The target was an antitoxin of the HicB family, from a toxin-antitoxin system in Bacillota. Its site combined a helical face with neighbouring strands and loops, and the binder was a 94-residue minibinder.

Target sequence: MKTLDYYMGLNYKIEIVKDQTEGGYVLSVPELKGCLTCADNLEKGMELIKDAKKQWLMAALESKYQIMEPNALEDYSGQFKLRLPKSLHKDLAEKSKQEGISMNQYCLYLLSKNSSLPAENR

Starting binder sequence: SKTELEKRVEAKARGLSAEELLELIKASSDREGELVLQYVGSLFDDPLVARPGLRVGRMYARGELSDEEMLFMVRFVQRRAKRQKEYAEAARRQ

Structure prediction before any mutation:
């Protein structure tokens, strides 16, 4: 329906983070999950992320994968309050403790594995 | 130089489709699953292509991607790998 040229013309954000572990930079397009590249300098990084975005969009159009448009996440903080039955709350607290992680991290894991749009924050 | 673990992972992953690669990743330890995507990304001689694949694998191991999202990511990594391989083969032909 919409074309590659349509999406390439949209104002997607590019995020750049210095990679303190492996050096250089990680560049990503946050609205296009997994659309990322690494580079040793920003000039090359900008070239690589533009190519990665194009290839991501081509792959998505070929497979009819959902394409998020820019600013789709702006209305979402990544936080909400969940009310639970007391027995479920106890179970989650016990299981997360057994795993050696926070209950928030354990819930994020469960939600992500069972959702097509996993929670962002951990 | 590859470790024995990396050699075994490469042997298991060679020639698999995206769906077969996802099933291999799901049947593997978190470390072996990360190495599958590293292998797919490293089919090119360009380490910058290999690093994004490894990072996607780590996202899946941490539970940040659903199986559907991961399947798409495997296809995306394979697509980038094929593009680079085609350029490398064309450059060697003379």
């Amino acid at each position: 329906m919409k074309t590659l040229d349509y999406y390439m013309g949209l104002n997607y954000k590019i995020e750049i983070v210095k990679d303190q572990t492996e050096g250089g930079y990680v560049l990503s397009v946050p609205e296009l999950k997994g659309c990322l590249t690494c580079a040793d300098n920003l000039e090359k990084g900008m070239e690589l992320i533009k190519d990665a975005k194009k290839q991501w969009l081509m792959a998505a159009l070929e497979s009819k994968y959902q394409i998020m448009e820019p600013n789709a996440l702006e209305d979402y903080s990544g936080q909400f309050k969940l009310r639970l039955p007391k027995s479920l709350h106890k179970d989650l607290a016990e299981k997360s403790k057994q795993e050696g992680i926070s209950m928030n991290q354990y819930c994020l894991y469960l939600l992500s594995k069972n959702s097509s749009l996993p929670a962002e924050n951990r | 130089s590859k470790t024995e673990l990396e050699k075994r992972v490469e042997a298991k992953a060679r020639g698999l489709s995206a769906e077969e690669l996802l099933e291999l990743i799901k049947a593997s330890s978190d470390r072996e699953g990360e190495l599958v995507l590293q292998y797919v990304g490293s089919l090119f001689d360009d380490p910058l292509v290999a690093r994004p694949g490894l990072r996607v694998g780590r996202m899946y191991a941490r539970g940040e991607l659903s199986d559907e999202e991961m399947l798409f990511m495997v296809r995306f990594v394979q697509r980038r790998a094929k593009r680079q391989k085609e350029y490398a083969e064309a450059a060697r032909r003379q």

All structures and binding outcomes here were computed rather than measured. In the starting design, the first running best, binder helix 4 lay against target strand residues including L36, T37 and C38. Binder helix 5 met the target loop at K33 and G34 and the target helix bearing Q55, W56 and A59.

The first mutant, M73R, replaced a helix 5 methionine that rested against target K33 and G34. Binding to the target under M73R was predicted to be preserved, and the running best stayed. The arginine hydrogen-bonded to the G34 backbone, but binder E69 lost its salt bridge to K33, so gain and loss may have cancelled.

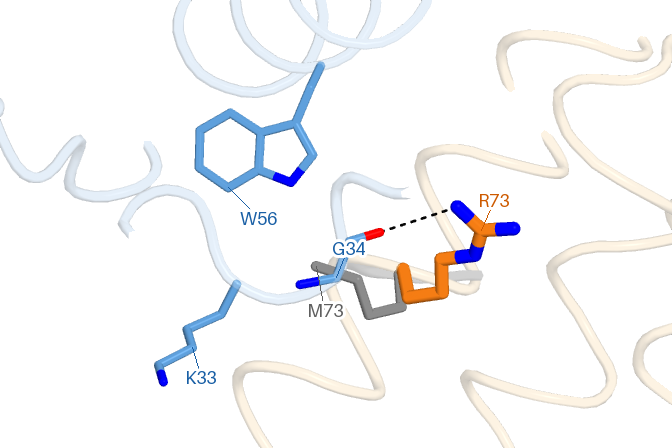
M73R, with the old side chain in gray, the new one in orange, and target K33, G34 and W56 in blue. These views use one predicted model apiece and draw its polar contacts as dashes; some don't hold up in repeat predictions, and the text doesn't count them.

R51K changed a helix 4 arginine that touched target C38 and formed a salt bridge with target D40. R51K on the target: probable impairment, as modelled. The mutant could not be placed reliably and was dropped. Keeping the positive charge was apparently not enough.

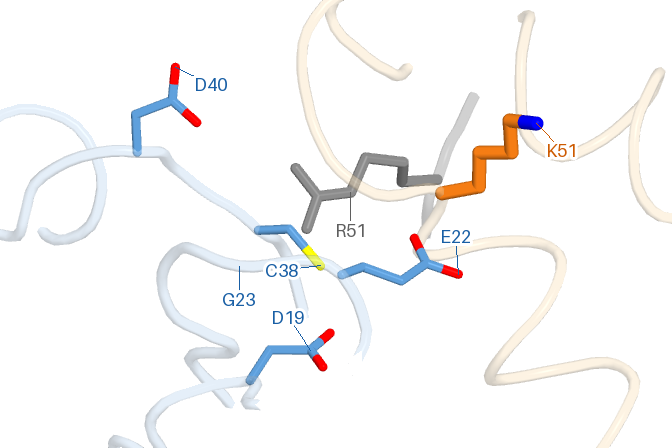
R51K beside target E22, C38 and D40.

M73N again replaced the methionine lying against target K33 and G34. With M73N, this binder was predicted to grip the target far better, and it became the running best. The asparagine hydrogen-bonded to the K33 backbone, while binder P52 reached target C38 and binder R80 bonded to the backbone of target L36. A short, neutral amide probably suited the loop's backbone better than a long methionine or arginine.

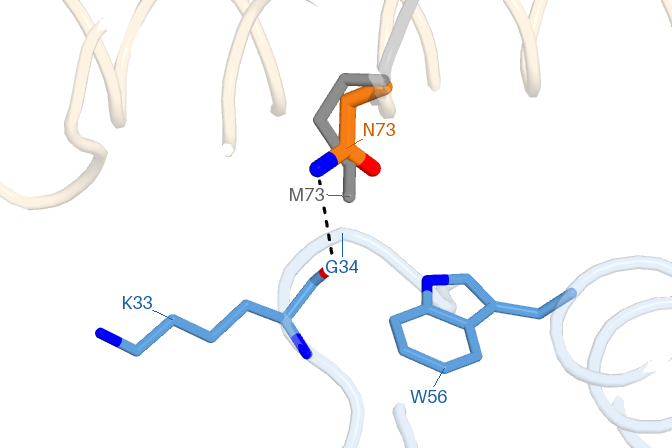
M73N near target K33, G34 and W56.

R80Y exchanged that helix 5 arginine, bonded to the target L36 backbone, for tyrosine. Binding under R80Y was predicted to be impaired, and the mutant was set aside. The tyrosine hydrogen-bonded to target D51 and leaned on target Q55, while binder R79 lost its hydrogen bond to Q55. The new contacts may not have repaid the old ones.

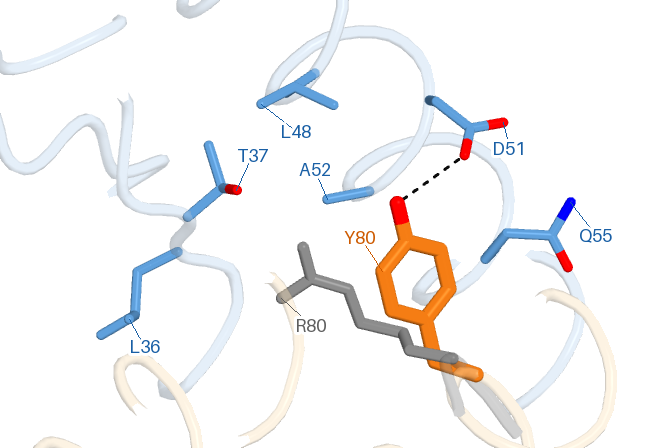
R80Y among target L36, D51 and Q55.

F72S altered a helix 5 phenylalanine seated among target W56, A59, A60 and Y65. F72S on the target: probable impairment, computed to be large. No dependable pose emerged, and F72 stayed. A small, polar serine was presumably a poor cover for this hydrophobic patch.

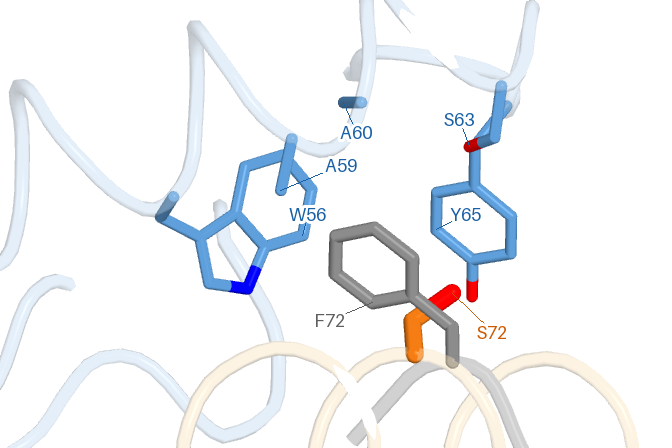
F72S laid onto the earlier design's pose, with target W56, A59, A60 and Y65.

F72W put tryptophan in place of the same phenylalanine on the same patch. With F72W, this binder was expected to grip the target far worse, so the mutation was not kept. The tryptophan touched the same target residues, leaving the result unexplained by contacts alone, though its bulk may have fitted poorly.

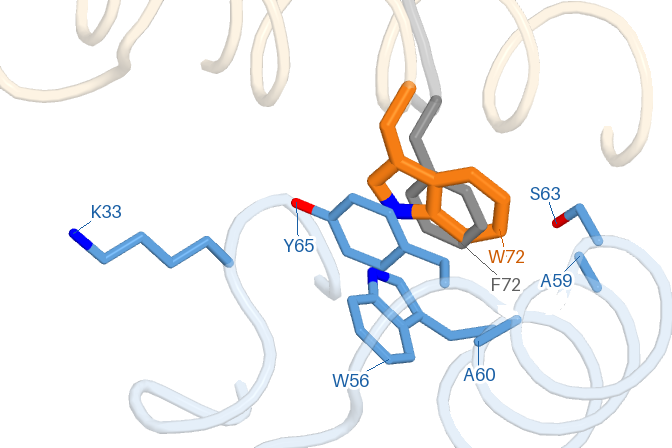
F72W against target W56, A59, A60 and Y65.

E69D/F72Y shortened the helix 5 glutamate that formed a salt bridge with target K33 and added a hydroxyl to the ring on the hydrophobic patch. Predicted binding under E69D/F72Y was severely impaired, and neither mutation was retained. There was no trustworthy pose to inspect. The shorter acid, the larger and more polar ring, or both could have been responsible.

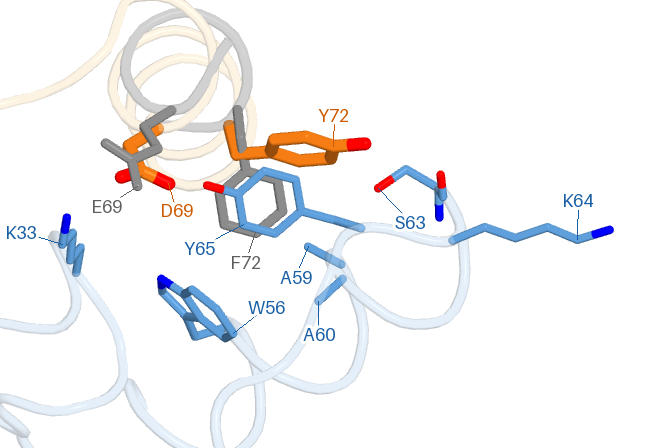
E69D/F72Y laid onto the earlier design's pose, with target K33, W56 and Y65.

F44S/R80Y changed a helix 3 phenylalanine that had no lasting target contact, together with the arginine bonded to the target L36 backbone. F44S/R80Y on the target: probable improvement, by prediction, and both mutations entered the running best. Binder S44 also made no consistent contact, while Y80 now rested on target A52. Since R80Y alone had fared worse in the same background, F44S seemed to matter indirectly, perhaps by changing how the helices settled. The contacts did not show how.

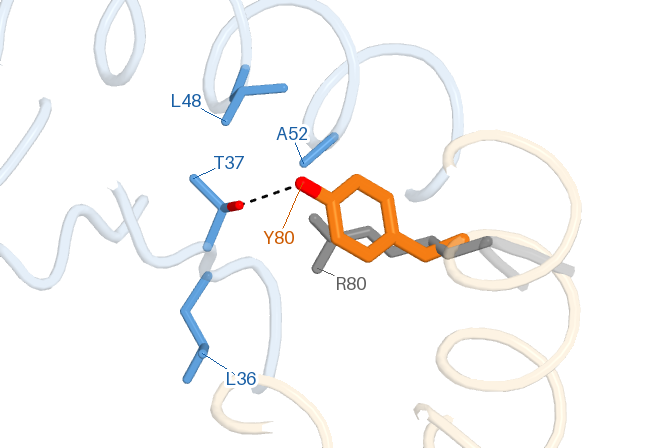
R80Y in the F44S/R80Y mutant, with target L36, T37, L48 and A52.

F72V placed valine where phenylalanine touched target W56, A59, A60 and Y65. With F72V, this binder was modelled to grip the target far better, and it became the running best. Valine kept all those partners, binder E68 and E69 came against target Y65, and E69 also hydrogen-bonded to it. A compact hydrophobic side chain probably covered the patch as serine could not, while letting the helix approach more closely than the aromatic rings allowed.

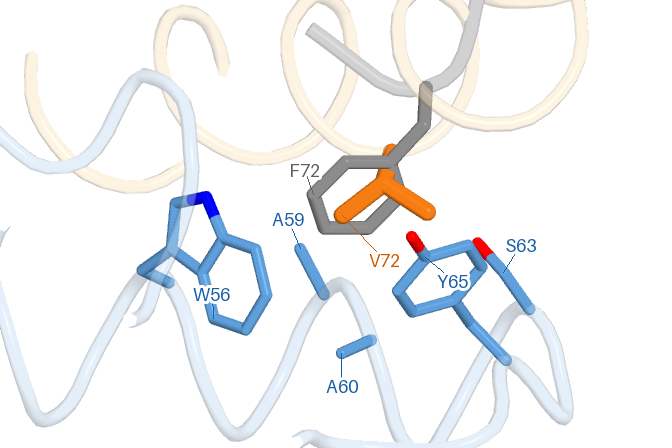
F72V among target W56, A59, A60 and Y65.

L65W enlarged a binder loop leucine that touched target K33. Binding under L65W was computed to be greatly impaired, so leucine remained. The tryptophan reached target K33 and G34, but binder V56, M59 and N73 all lost contact with G34. The large ring may have crowded them off the target loop.

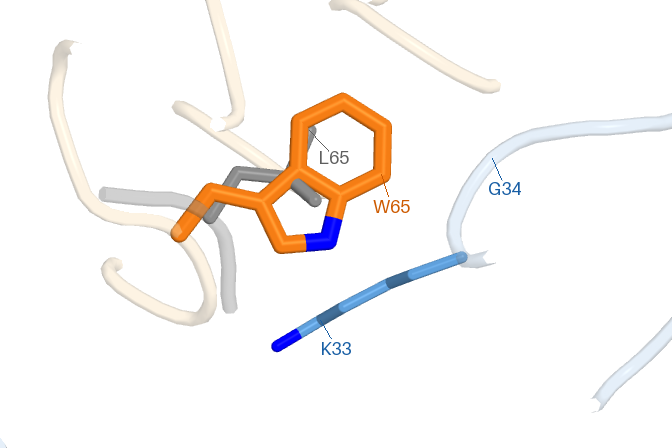
L65W near target K33 and G34, with the old binder laid onto the new pose.

P52A replaced a helix 4 proline lying across target L36, T37 and C38. P52A on the target: probable improvement in modelled binding, and the mutation joined the running best. The alanine only grazed those residues. Binder V56 shifted from target G34 to L36, binder R79 came against target Q55, and binder R51 lost a salt bridge to target D19. Small, helix-favoring alanine may have let helix 4 settle more comfortably along the strand.

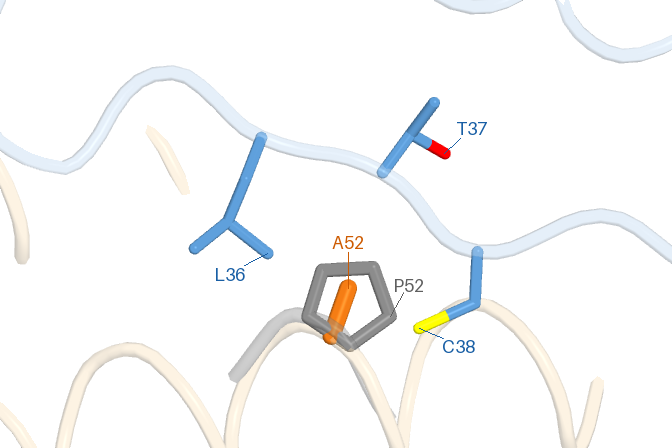
P52A beside target L36, T37 and C38, with the old binder laid onto the new pose.

F76I changed a helix 5 phenylalanine that contacted target C35, A52, Q55 and W56. With F76I, this binder was predicted to grip the target far worse, and F76 stayed. Isoleucine touched target Q55, W56 and A59 but missed C35 and A52, and binder N73 lost its hydrogen bond to target W56. The ring's reach between the target's loop and helix seemed to matter.

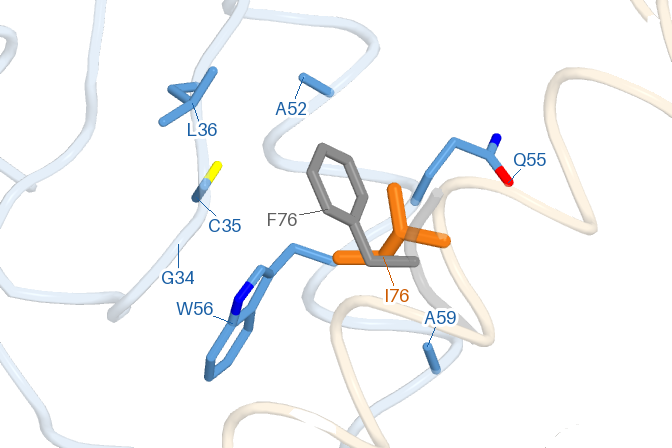
F76I with target C35, A52, Q55, W56 and A59.

R51L removed the charge from an arginine that now touched target E22 and C38 and formed a salt bridge with E22. Binding under R51L was expected to be preserved, and the running best kept its arginine. Leucine touched both residues without the salt bridge. Together with the lysine result in an earlier background, this suggested that fit mattered more here than charge.

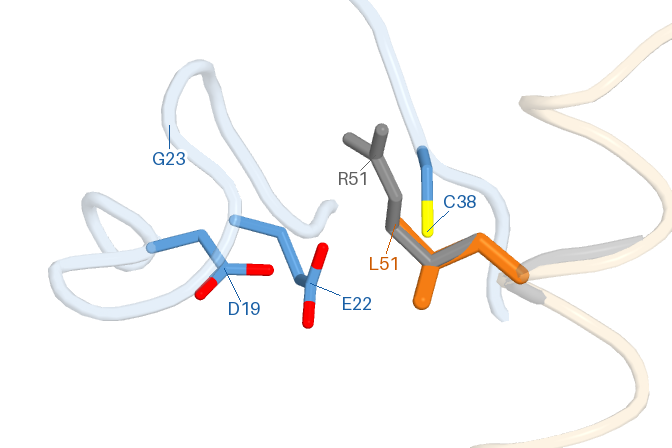
R51L beside target E22 and C38.

N73D/F76V altered the asparagine that touched target G34 and hydrogen-bonded to target W56 and the K33 backbone, along with the phenylalanine spanning target C35, A52, Q55 and W56. N73D/F76V on the target: probable impairment, predicted to be large, and both mutations were discarded. Aspartate, whose charged side chain cannot donate a hydrogen bond, kept G34 and W56 but lost the backbone bond. Valine reached only Q55 and W56. Either loss could have contributed.

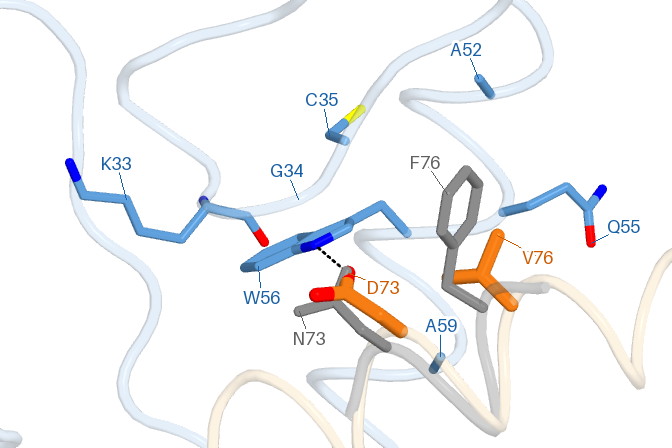
N73D/F76V with target K33, G34, C35, A52, Q55 and W56.

S66D/V72F changed a binder loop serine with no stable target contact and restored phenylalanine where valine met target W56, A59, A60 and Y65. With S66D/V72F, this binder was computed to grip the target worse, and the running best stood. Binder D66 found no regular partner, and F72 covered the same patch, but binder E68 and E69 lost their contacts with target Y65. This agreed with the earlier preference for valine, although a contribution from S66D could not be excluded.

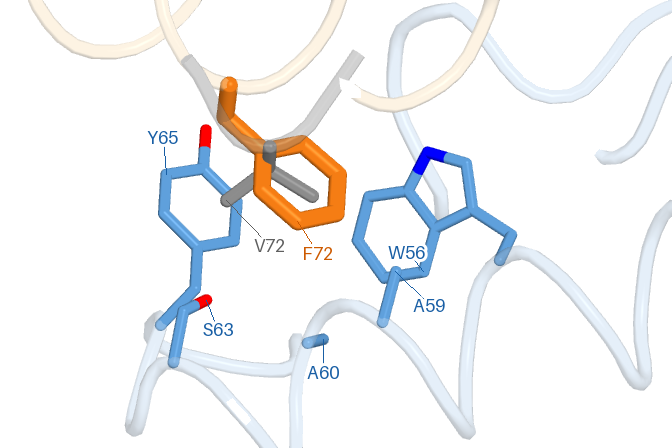
V72F in the S66D/V72F mutant, with target W56, A59, A60 and Y65.

A52F/V56Y put aromatic rings on helix 4, where binder A52 grazed target L36, T37 and C38 and binder V56 touched L36. Modelled binding under A52F/V56Y was heavily impaired, and the pair was not kept. The phenylalanine lay on L36 and T37, while the tyrosine touched target G34 and L36 and bonded to the G34 backbone. However, binder R55, M59 and F76 lost contact with target V26, G34 and C35, respectively. Bulk from either ring may have wedged the surfaces apart.

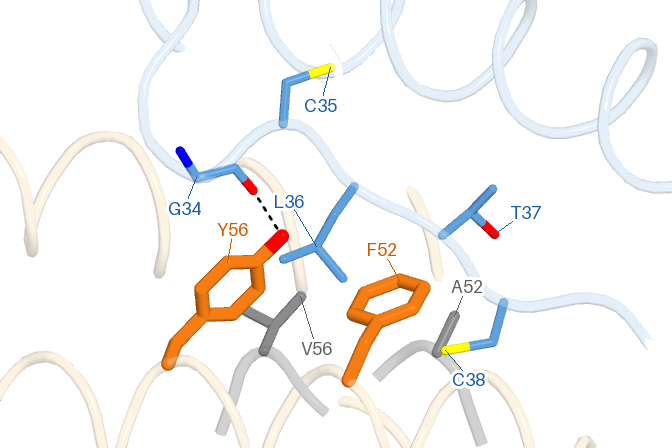
A52F/V56Y along target G34, C35, L36, T37 and C38.

F76L substituted leucine for the ring contacting target C35, A52, Q55 and W56. F76L on the target: probable impairment, and a large one by prediction, so phenylalanine was retained. Leucine touched only Q55 and W56, and binder E69 and R75 lost their salt bridges to target K33 and E62. Like isoleucine and valine, leucine missed target C35 and A52, suggesting that hydrophobicity without the ring's reach was insufficient.

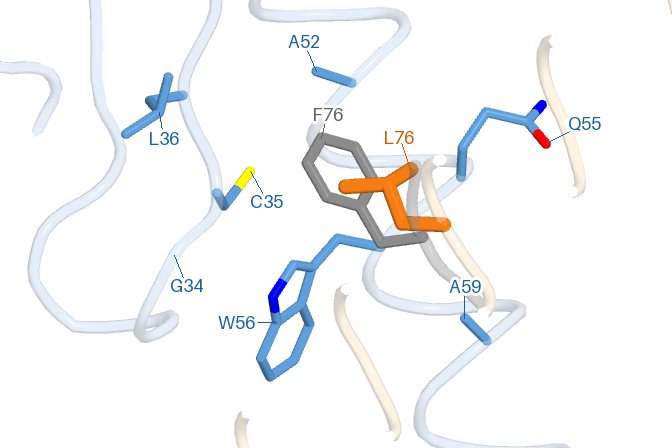
F76L with target C35, A52, Q55 and W56.

The best design overall carried F44S/P52A/F72V/M73N/R80Y. It was predicted to bind far better than the start, and its interface was modelled with confidence.

Final binder sequence: SKTELEKRVEAKARGLSAEELLELIKASSDREGELVLQYVGSLSDDPLVARAGLRVGRMYARGELSDEEMLVNVRFVQRYAKRQKEYAEAARRQ

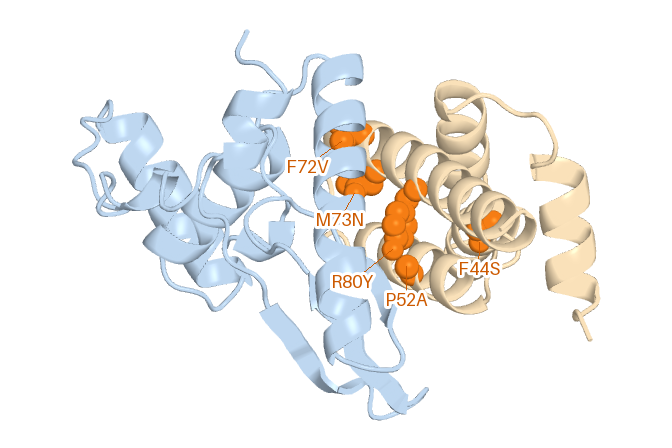
The whole final complex, with the target in pale blue, the binder in pale orange, and side chains that differ from the start as orange spheres.

Against this target, the predictions favored an interface carried by binder helix 5, with each side chain sized to its place. Position 72 did best with compact, hydrophobic valine on target W56, A59, A60 and Y65, whereas position 76 called for phenylalanine reaching target C35 and A52. Position 73 favored a short, neutral amide bonding to target W56 and the K33 backbone. Around this core, binder R55 formed a salt bridge with target D19, binder E69 with target K33, and binder R75 and R79 with target E62. Tyrosine at binder position 80 was favored only alongside F44S. On helix 4, position 52 preferred alanine to proline, and position 51 accepted arginine or leucine.

The predictions argued against serine or aromatic rings at binder position 72, aliphatic replacements at 76, lysine at 51, tryptophan at 65, and paired aromatics at 52 and 56. Overall, they favored side chains that filled their own space while leaving their neighbours in contact with the target.